The target is a YbaK/aminoacyl-tRNA synthetase-associated domain-containing protein from Nitrososphaerota. Its site spans strands, helices and loops, mixing hydrophobic patches with exposed backbone and positively charged side chains.

Target sequence: MPGVDEVRRFIEEHGLDARILEFDEPVKTVEEAARRSGADPSEIVKTMILIADDRPVAAMIQGDKRIDLGKLRRVLEVNYVRLARPSEVLKLLGVGIGAISPLLNSTKRIRCVMDERILRKNTVLAGGGSEKTLILVKPRDLAEILKPEIADISKA

The starting design, a 68-residue minibinder, met this site with its first two helices and the loop between them.

Starting sequence: SANAALARRLYDELFDFMQDNEGGLDFFFPSDDAYELMDLIEEIADADEERAEELYREILRIMERIAR

The two are predicted to dock like this:
Amino acid sequence: MPGVDEVRRFIEEHGLDARILEFDEPVKTVEEAARRSGADPSEIVKTMILIADDRPVAAMIQGDKRIDLGKLRRVLEVNYVRLARPSEVLKLLGVGIGAISPLLNSTKRIRCVMDERILRKNTVLAGGGSEKTLILVKPRDLAEILKPEIADISKA
Amino acid sequence: SANAALARRLYDELFDFMQDNEGGLDFFFPSDDAYELMDLIEEIADADEERAEELYREILRIMERIAR
Repeated sequence: MPGVDEVRRFIEEHGLDARILEFDEPVKTVEEAARRSGADPSEIVKTMILIADDRPVAAMIQGDKRIDLGKLRRVLEVNYVRLARPSEVLKLLGVGIGAISPLLNSTKRIRCVMDERILRKNTVLAGGGSEKTLILVKPRDLAEILKPEIADISKA
Repeated sequence: SANAALARRLYDELFDFMQDNEGGLDFFFPSDDAYELMDLIEEIADADEERAEELYREILRIMERIAR
């Protein structure tokens, strides 16, 4: 899978303390990922590709949390935010919706916002570049790589 | 335009509805129903009054199906 190969290459090239987890069945939802990995939803990171005033943004939030669009607009200093459509994700990232990972080269080129609660975890699971792949990674390492804006973007 | 502003407000409400009612947005993917709702909202922005009303009714029908 091209997405997984890109993620693996990035981990190797940067000596990242991360682990690729491959599953026999899809891990496309927080529920599937939690069930198949044994992780708590709070240890799973959703990477959502959004369009903010016509610019792509990657928003990262815990699996048991919901995005507060009002907080997100204020953090981004934009007027409008929506989800990217499947065709937009494919054009931006070169992978299908189910194959998104924060470690894809194209994701690293998008403005990134990370909910501050993610940094309170020792390790988290995130998308691994295919529908059957996760990465186990330290959130501090993700922040060093992505250099995201760190803020509270979760619903109370 | 007035319809564009309405579409943006409706989108925010729908986004919250989807997060609360269809088990939250998935790992990083809304369901097919979420994309259908987004398509209908986007069409409202460009619709005349009669078409916008039809689209709104269909949005409500889909939301009722999801909420069950």

Every structure and binding effect described here was computed, not measured.

## Variant 1: Positions 29 and 42

For Phe29Gly + Glu42Gln, the model expected binding to hold. Glycine gave up the ring's packing against target Ile97 and Gly98, while Gln42 traded a salt bridge to target Arg85 for contact with Arg82. A new backbone hydrogen bond from binder Gly23 to target Val30 may have compensated. The starting design remained the current lead.

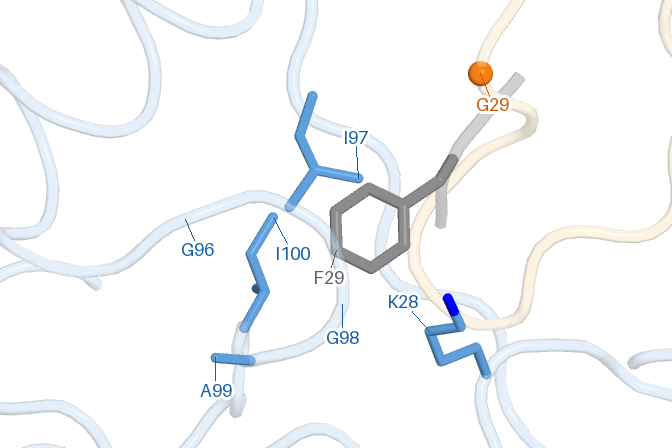
Phe29Gly near target Ile97 and Gly98, with the old side chain gray, the new one orange and target residues blue. These views use one predicted model apiece and draw its polar contacts as dashes; some don't hold up in repeat predictions, and the text doesn't count them.

## Variant 2: Positions 11 and 19

With Tyr11Gln + Gln19Val, predicted affinity fell sharply, and no reliable pose emerged. Binder Tyr11 and Gln19 had hydrogen-bonded to the target backbone at Leu83 and Ile67, respectively. Valine's side chain cannot hydrogen-bond and glutamine lacks tyrosine's broad ring, so either edit could have been costly.

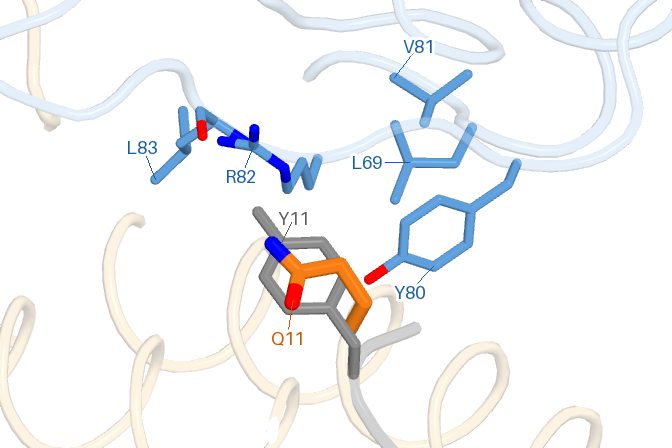
Tyr11Gln beside target Leu69, Arg82 and Leu83.

## Variant 3: Three acidic residues

The Asp12Glu + Asp20Leu + Glu42Asp variant was predicted to bind about as well as the current lead. Binder positions 12 and 42 kept their salt bridges to target Arg73 and Arg85 despite changing length. Leu20 added contact with target Arg66, but the edits were not kept.

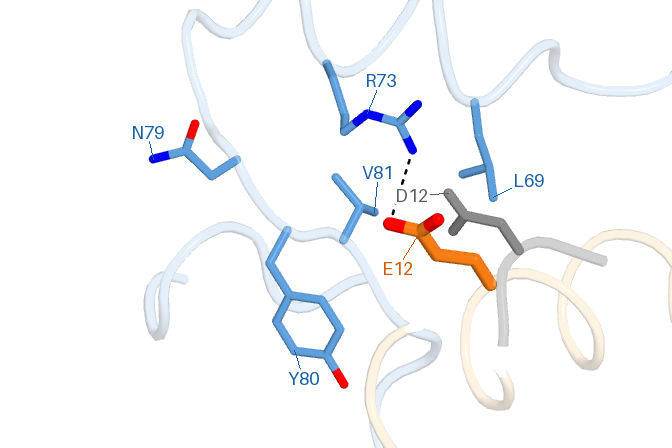
Asp12Glu beside target Leu69 and Arg73.

## Variant 4: Positions 8, 15 and 24

As for Arg8Lys + Phe15Ala + Gly24Ile, the prediction was far looser binding, with no dependable pose. Binder Phe15 had rested on hydrophobic target residues Ile67, Leu69 and Leu83, a patch alanine is probably too small to cover. Replacing the flexible Gly24 may also have strained the binder's loop.

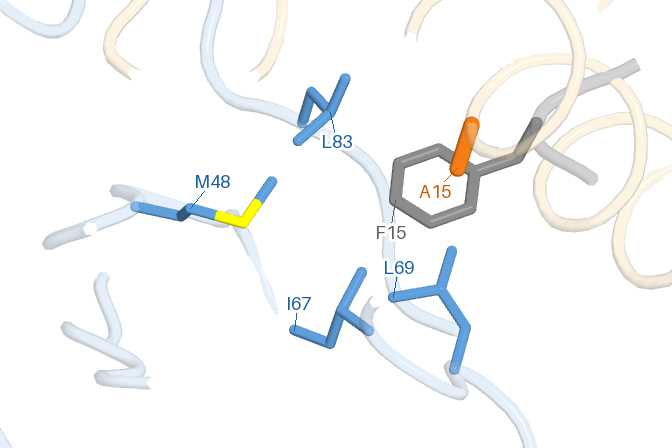
Phe15Ala among target Ile67, Leu69 and Leu83.

## Variant 5: Positions 20, 27 and 59

For Asp20Glu + Phe27Ser + Ile59Val, the model expected binding to rise. The longer Glu20 reached a salt bridge with target Arg66, and Ser27 met target Ile97, where neither predecessor had a lasting contact. Val59 stayed off the interface.

Binder Leu25 also gained a backbone hydrogen bond to target Thr47, and binder Asp26 settled against target Ile97. Removing a bulky ring perhaps let the loop fit more closely. All three edits entered the current lead.

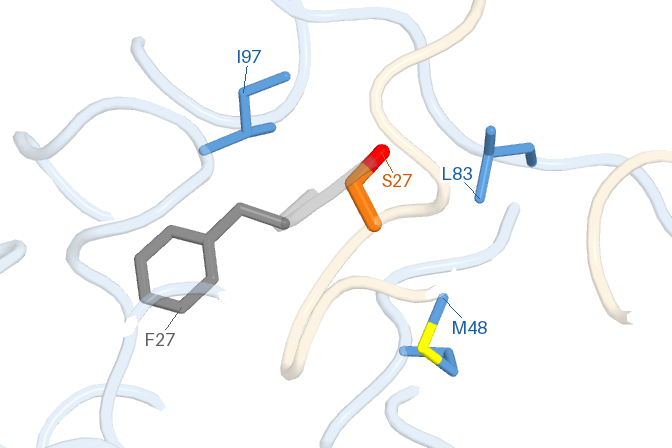
Phe27Ser near target Met48, Leu83 and Ile97, with the old binder laid onto the new pose.

## Variant 6: Positions 11, 26 and 28

With Tyr11Ile + Asp26Leu + Phe28Leu, predicted affinity fell. In the current lead, Asp26 hydrogen-bonded to the backbone of target Gly98, Ala99 and Ile100, which leucine's side chain cannot do. Binder Ile11 also lost tyrosine's hydrogen bond to target Leu83, while Leu28 preserved the packing against target Met48.

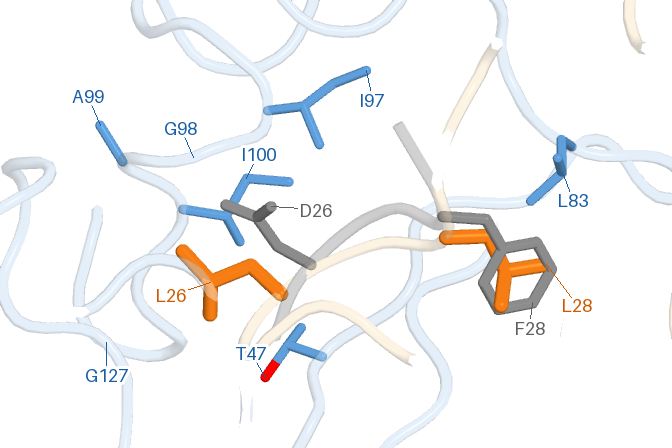
Asp26Leu + Phe28Leu near target Leu83, Gly98, Ala99 and Ile100.

## Variant 7: Positions 26 and 42

The Asp26Leu + Glu42Gln variant was predicted to bind worse. The pose shifted, taking binder Leu26 to target Lys28, Thr29 and Val30, away from the loop that aspartate had held. Binder Gln42 met target Tyr80. Since Glu42Gln had appeared in a neutral variant, losing Asp26 was the likelier cause.

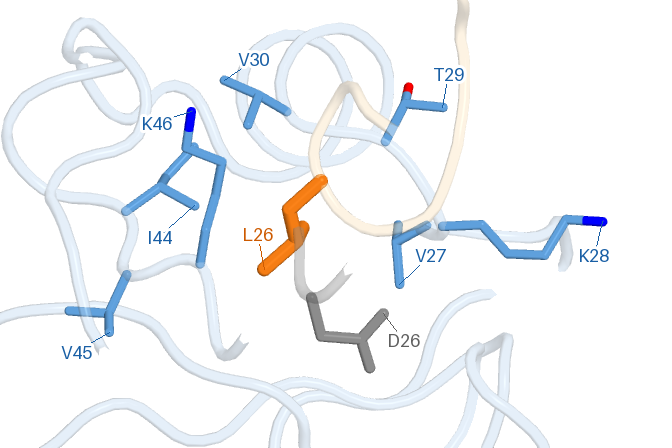
Asp26Leu near target Lys28, Thr29 and Val30, with the old binder laid onto the new pose.

## Variant 8: Positions 15, 25 and 39

As for Phe15Tyr + Leu25Met + Asp39Asn, modelled binding was looser. The more polar Tyr15 left target Leu50 and Ile67 while gaining Leu83, and neutral Asn39 reduced a salt bridge with target Arg85 to a hydrogen bond. Binder Met25 kept leucine's contacts and added target Ile44, making the other edits likelier suspects.

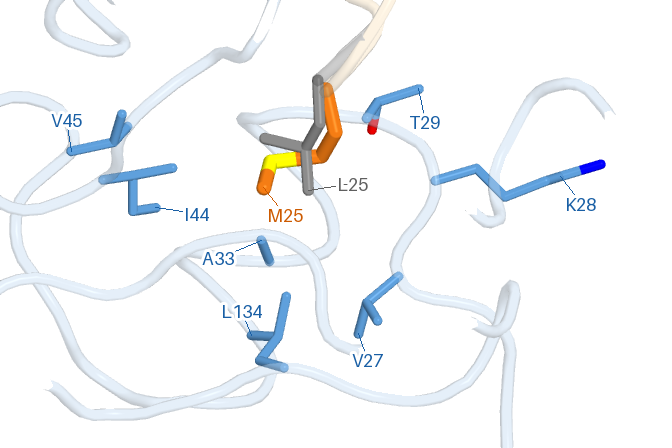
Leu25Met near target Lys28, Thr29 and Ile44.

## Variant 9: Neighbors in the loop

For Leu25Arg + Asp26Leu, the model expected binding to fall. The pose shifted and both new residues only grazed the target. Position 25 lost its backbone pairing with target Lys28 and Thr47, and position 26 again lost its hydrogen bonds to the target loop.

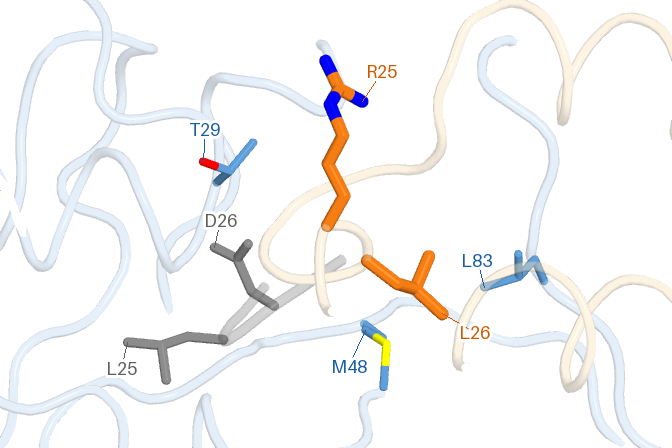
Leu25Arg + Asp26Leu with target Thr29, Met48 and Leu83, the old binder laid onto the new pose.

## Variant 10: Positions 8, 38 and 42

With Arg8Val + Met38Gln + Glu42Gln, predicted affinity rose. Binder Arg8 had sat near target Arg73, so valine probably relieved charge repulsion while packing against target Tyr80. Where methionine had made only glancing contact, Gln38 lay against target Arg82 and hydrogen-bonded to the Leu83 backbone. Binder Gln42 merely brushed target Arg82. This variant became the current lead.

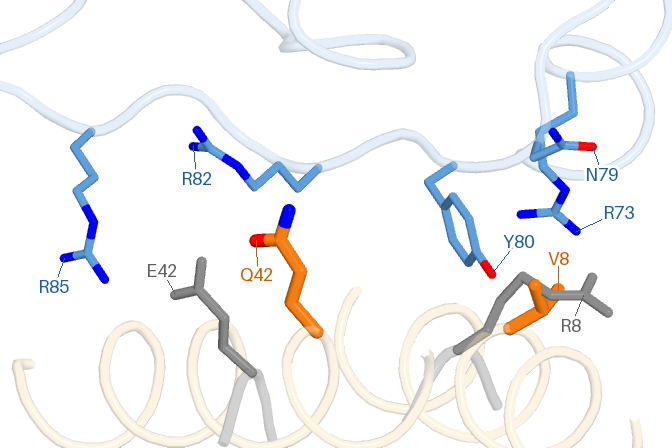
Arg8Val + Glu42Gln near target Arg73, Tyr80 and Arg82.

## Variant 11: Positions 25, 28 and 42

The Leu25Gln + Phe28Leu + Gln42Glu variant was predicted to bind about as well. In a shifted pose, binder Gln25 let go of the target, while Leu28 stayed against target Met48. New salt bridges from Glu42 to target Arg82 and Arg85 may have offset the loop's losses. The current lead was unchanged.

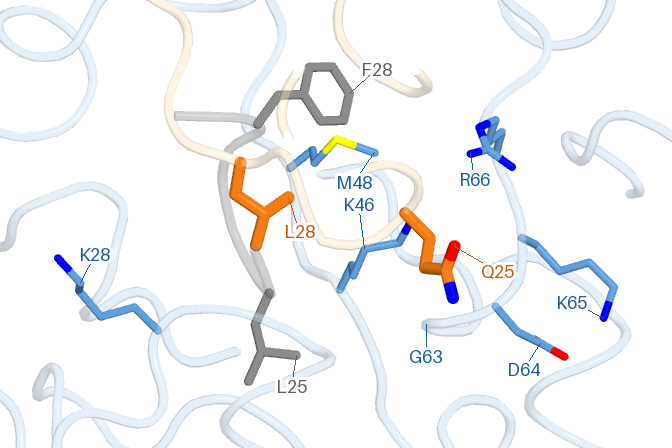
Leu25Gln + Phe28Leu near target Lys28, Met48 and Arg66, with the old binder laid onto the new pose.

## Variant 12: Positions 20 and 27

As for Glu20Gln + Ser27Val, the prediction was much looser binding. Gln20 still touched target Arg66 but lacked a complementary charge. Branched Val27 met target Met48 and Leu83 instead of Ile97. Binder Pro30 lost contact with target Leu83, and Asp26 lost its bond to target Ala99. The loop may have been crowded, though these changes hardly explain so large a drop.

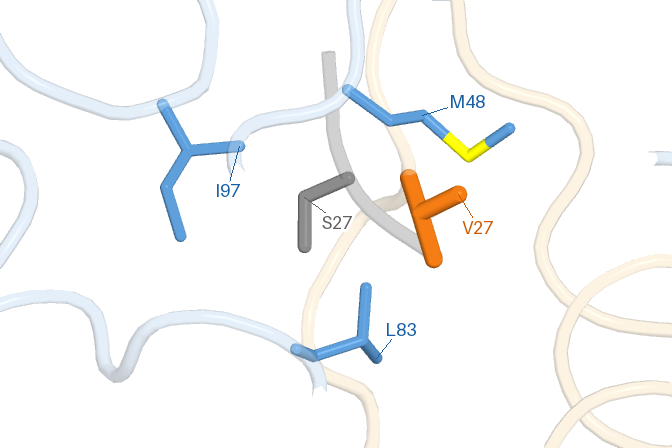
Ser27Val among target Met48, Leu83 and Ile97.

## Variant 13: Positions 15, 25 and 30

For Phe15Met + Leu25Phe + Pro30Gly, the model expected binding to fall steeply, and it could not place the binder reliably. The edits removed a ring from beside target Leu50, Ile67 and Leu69, added bulk where leucine had met target Val30, and replaced a rigid proline that had touched target Leu83. Any could have contributed.

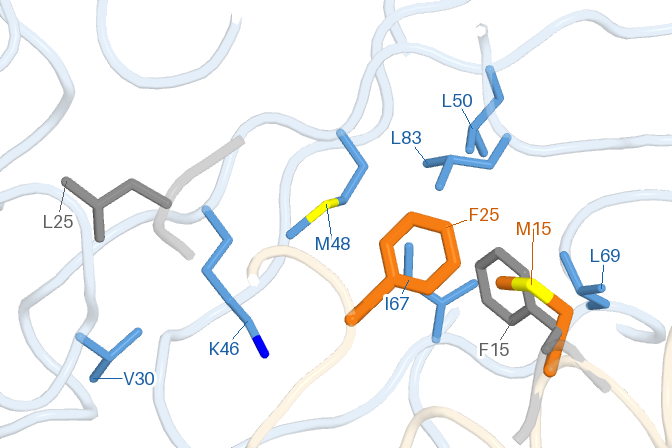
Phe15Met + Leu25Phe near target Val30, Leu50 and Leu69, with the variant laid onto the earlier pose.

## Variant 14: Positions 25 and 38

With Leu25Asn + Gln38Trp, computed affinity dropped sharply, leaving no trustworthy pose. Tryptophan may have been too large for glutamine's place against target Arg82 and Leu83. Asparagine may have cost packing too, although a polar residue at binder position 25 had been tolerated in variant 11.

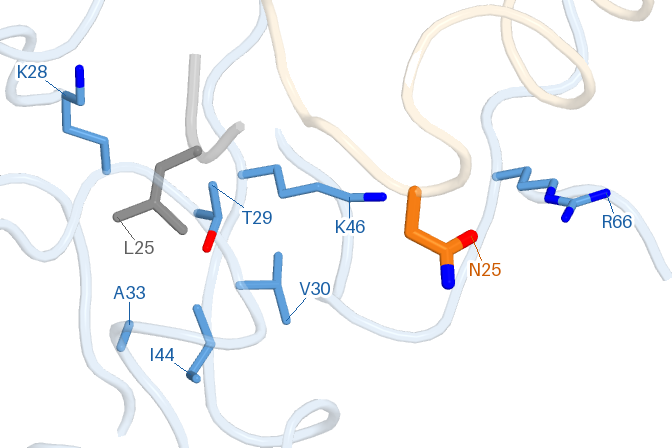
Leu25Asn near target Lys28, Thr29 and Val30, with the variant laid onto the earlier pose.

## Variant 15: Positions 11 and 45

The Tyr11Ile + Ala45Leu variant was predicted to bind better. Ile11 gave up the hydrogen bond to target Leu83, but both new side chains packed against target Tyr80, and binder Phe15 gained target Arg82 and Leu83. Better hydrophobic packing plausibly outweighed the lost bond, suggesting that variant 6 had suffered from its other edits. Both changes joined the current lead.

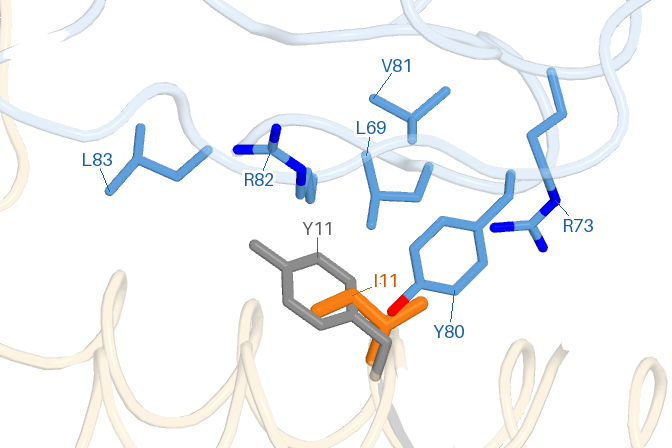
Tyr11Ile beside target Leu69, Tyr80 and Leu83.

## Variant 16: Positions 19, 35 and 42

As for Gln19Asp + Tyr35Glu + Gln42Glu, modelled binding was far looser, in a different pose. Asp19 lost glutamine's hold on target Arg66 and Ile67. Glu35 abandoned tyrosine's packing against target Leu83, Arg85 and Pro86 and landed near the target's like-charged Asp68. A salt bridge from binder Glu42 to target Lys46 evidently did not compensate.

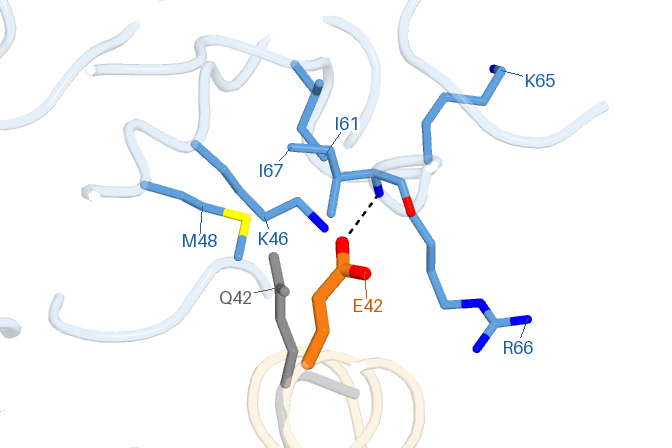
Gln42Glu near target Lys46, Arg66 and Ile67, with the old binder laid onto the new pose.

## Variant 17: Along the second helix

For Gln38Asn + Ile41Val + Leu45Lys, the model expected binding to fall heavily, and it found no convincing pose. The shorter Asn38 may not have reached the backbone of target Leu83. Binder Ile41 and Leu45 had both covered target Tyr80, a role probably less suited to a smaller valine and a charged lysine.

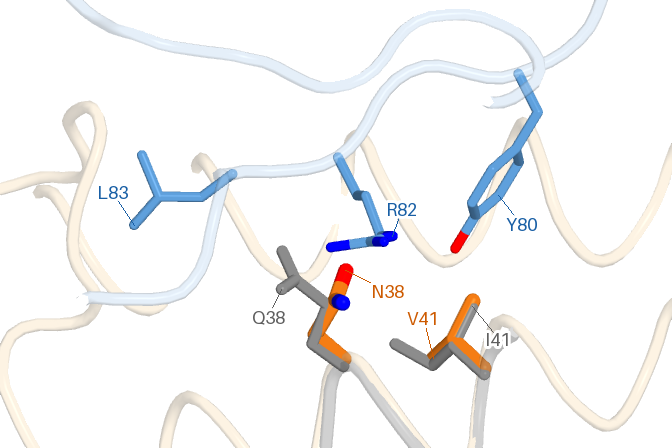
Gln38Asn + Ile41Val near target Tyr80, Arg82 and Leu83, with the variant laid onto the earlier pose.

## What this target wants

The best design was variant 15, predicted to bind far better than the start, with a confidently modelled interface. It carried Arg8Val + Tyr11Ile + Asp20Glu + Phe27Ser + Met38Gln + Glu42Gln + Ala45Leu + Ile59Val.

Final sequence: SANAALAVRLIDELFDFMQENEGGLDSFFPSDDAYELQDLIQEILDADEERAEELYREVLRIMERIAR

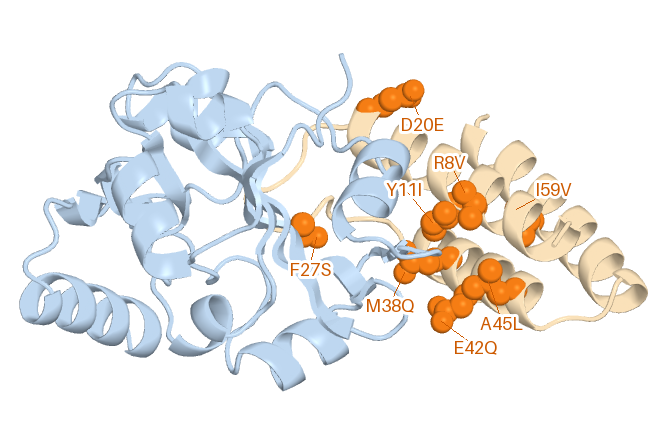
The final complex, with the target pale blue, the binder pale orange and side chains that differ from the start as orange spheres.

Because edits always came in groups, preferences at single positions are inferences. On the binder's helices, the predictions favor Phe15 against target Leu50, Leu69 and Leu83, and aliphatic side chains at 11, 41 and 45 around target Tyr80. They also favor glutamines at 19 and 38 to bond with the target backbone, and Tyr35 against target Pro86. Acids at binder positions 12, 16 and 39 complemented target Arg73, Lys155 and Arg85, while position 42 accepted an acid or an amide.

In the binder's loop, the predictions favor Asp26 bonding to the target backbone around Gly98, with a small serine at 27. Leucine at 25 supported backbone pairing with target Lys28 and Thr47, though it was not indispensable.

The predictions argue against leucine at 26, bulkier residues at 27, replacing Phe15, changing the reach of Gln19 or Gln38, and placing positive charge near target Arg73. Even on this positively charged site, they give no support to adding acids at the expense of packing and hydrogen bonds to the backbone.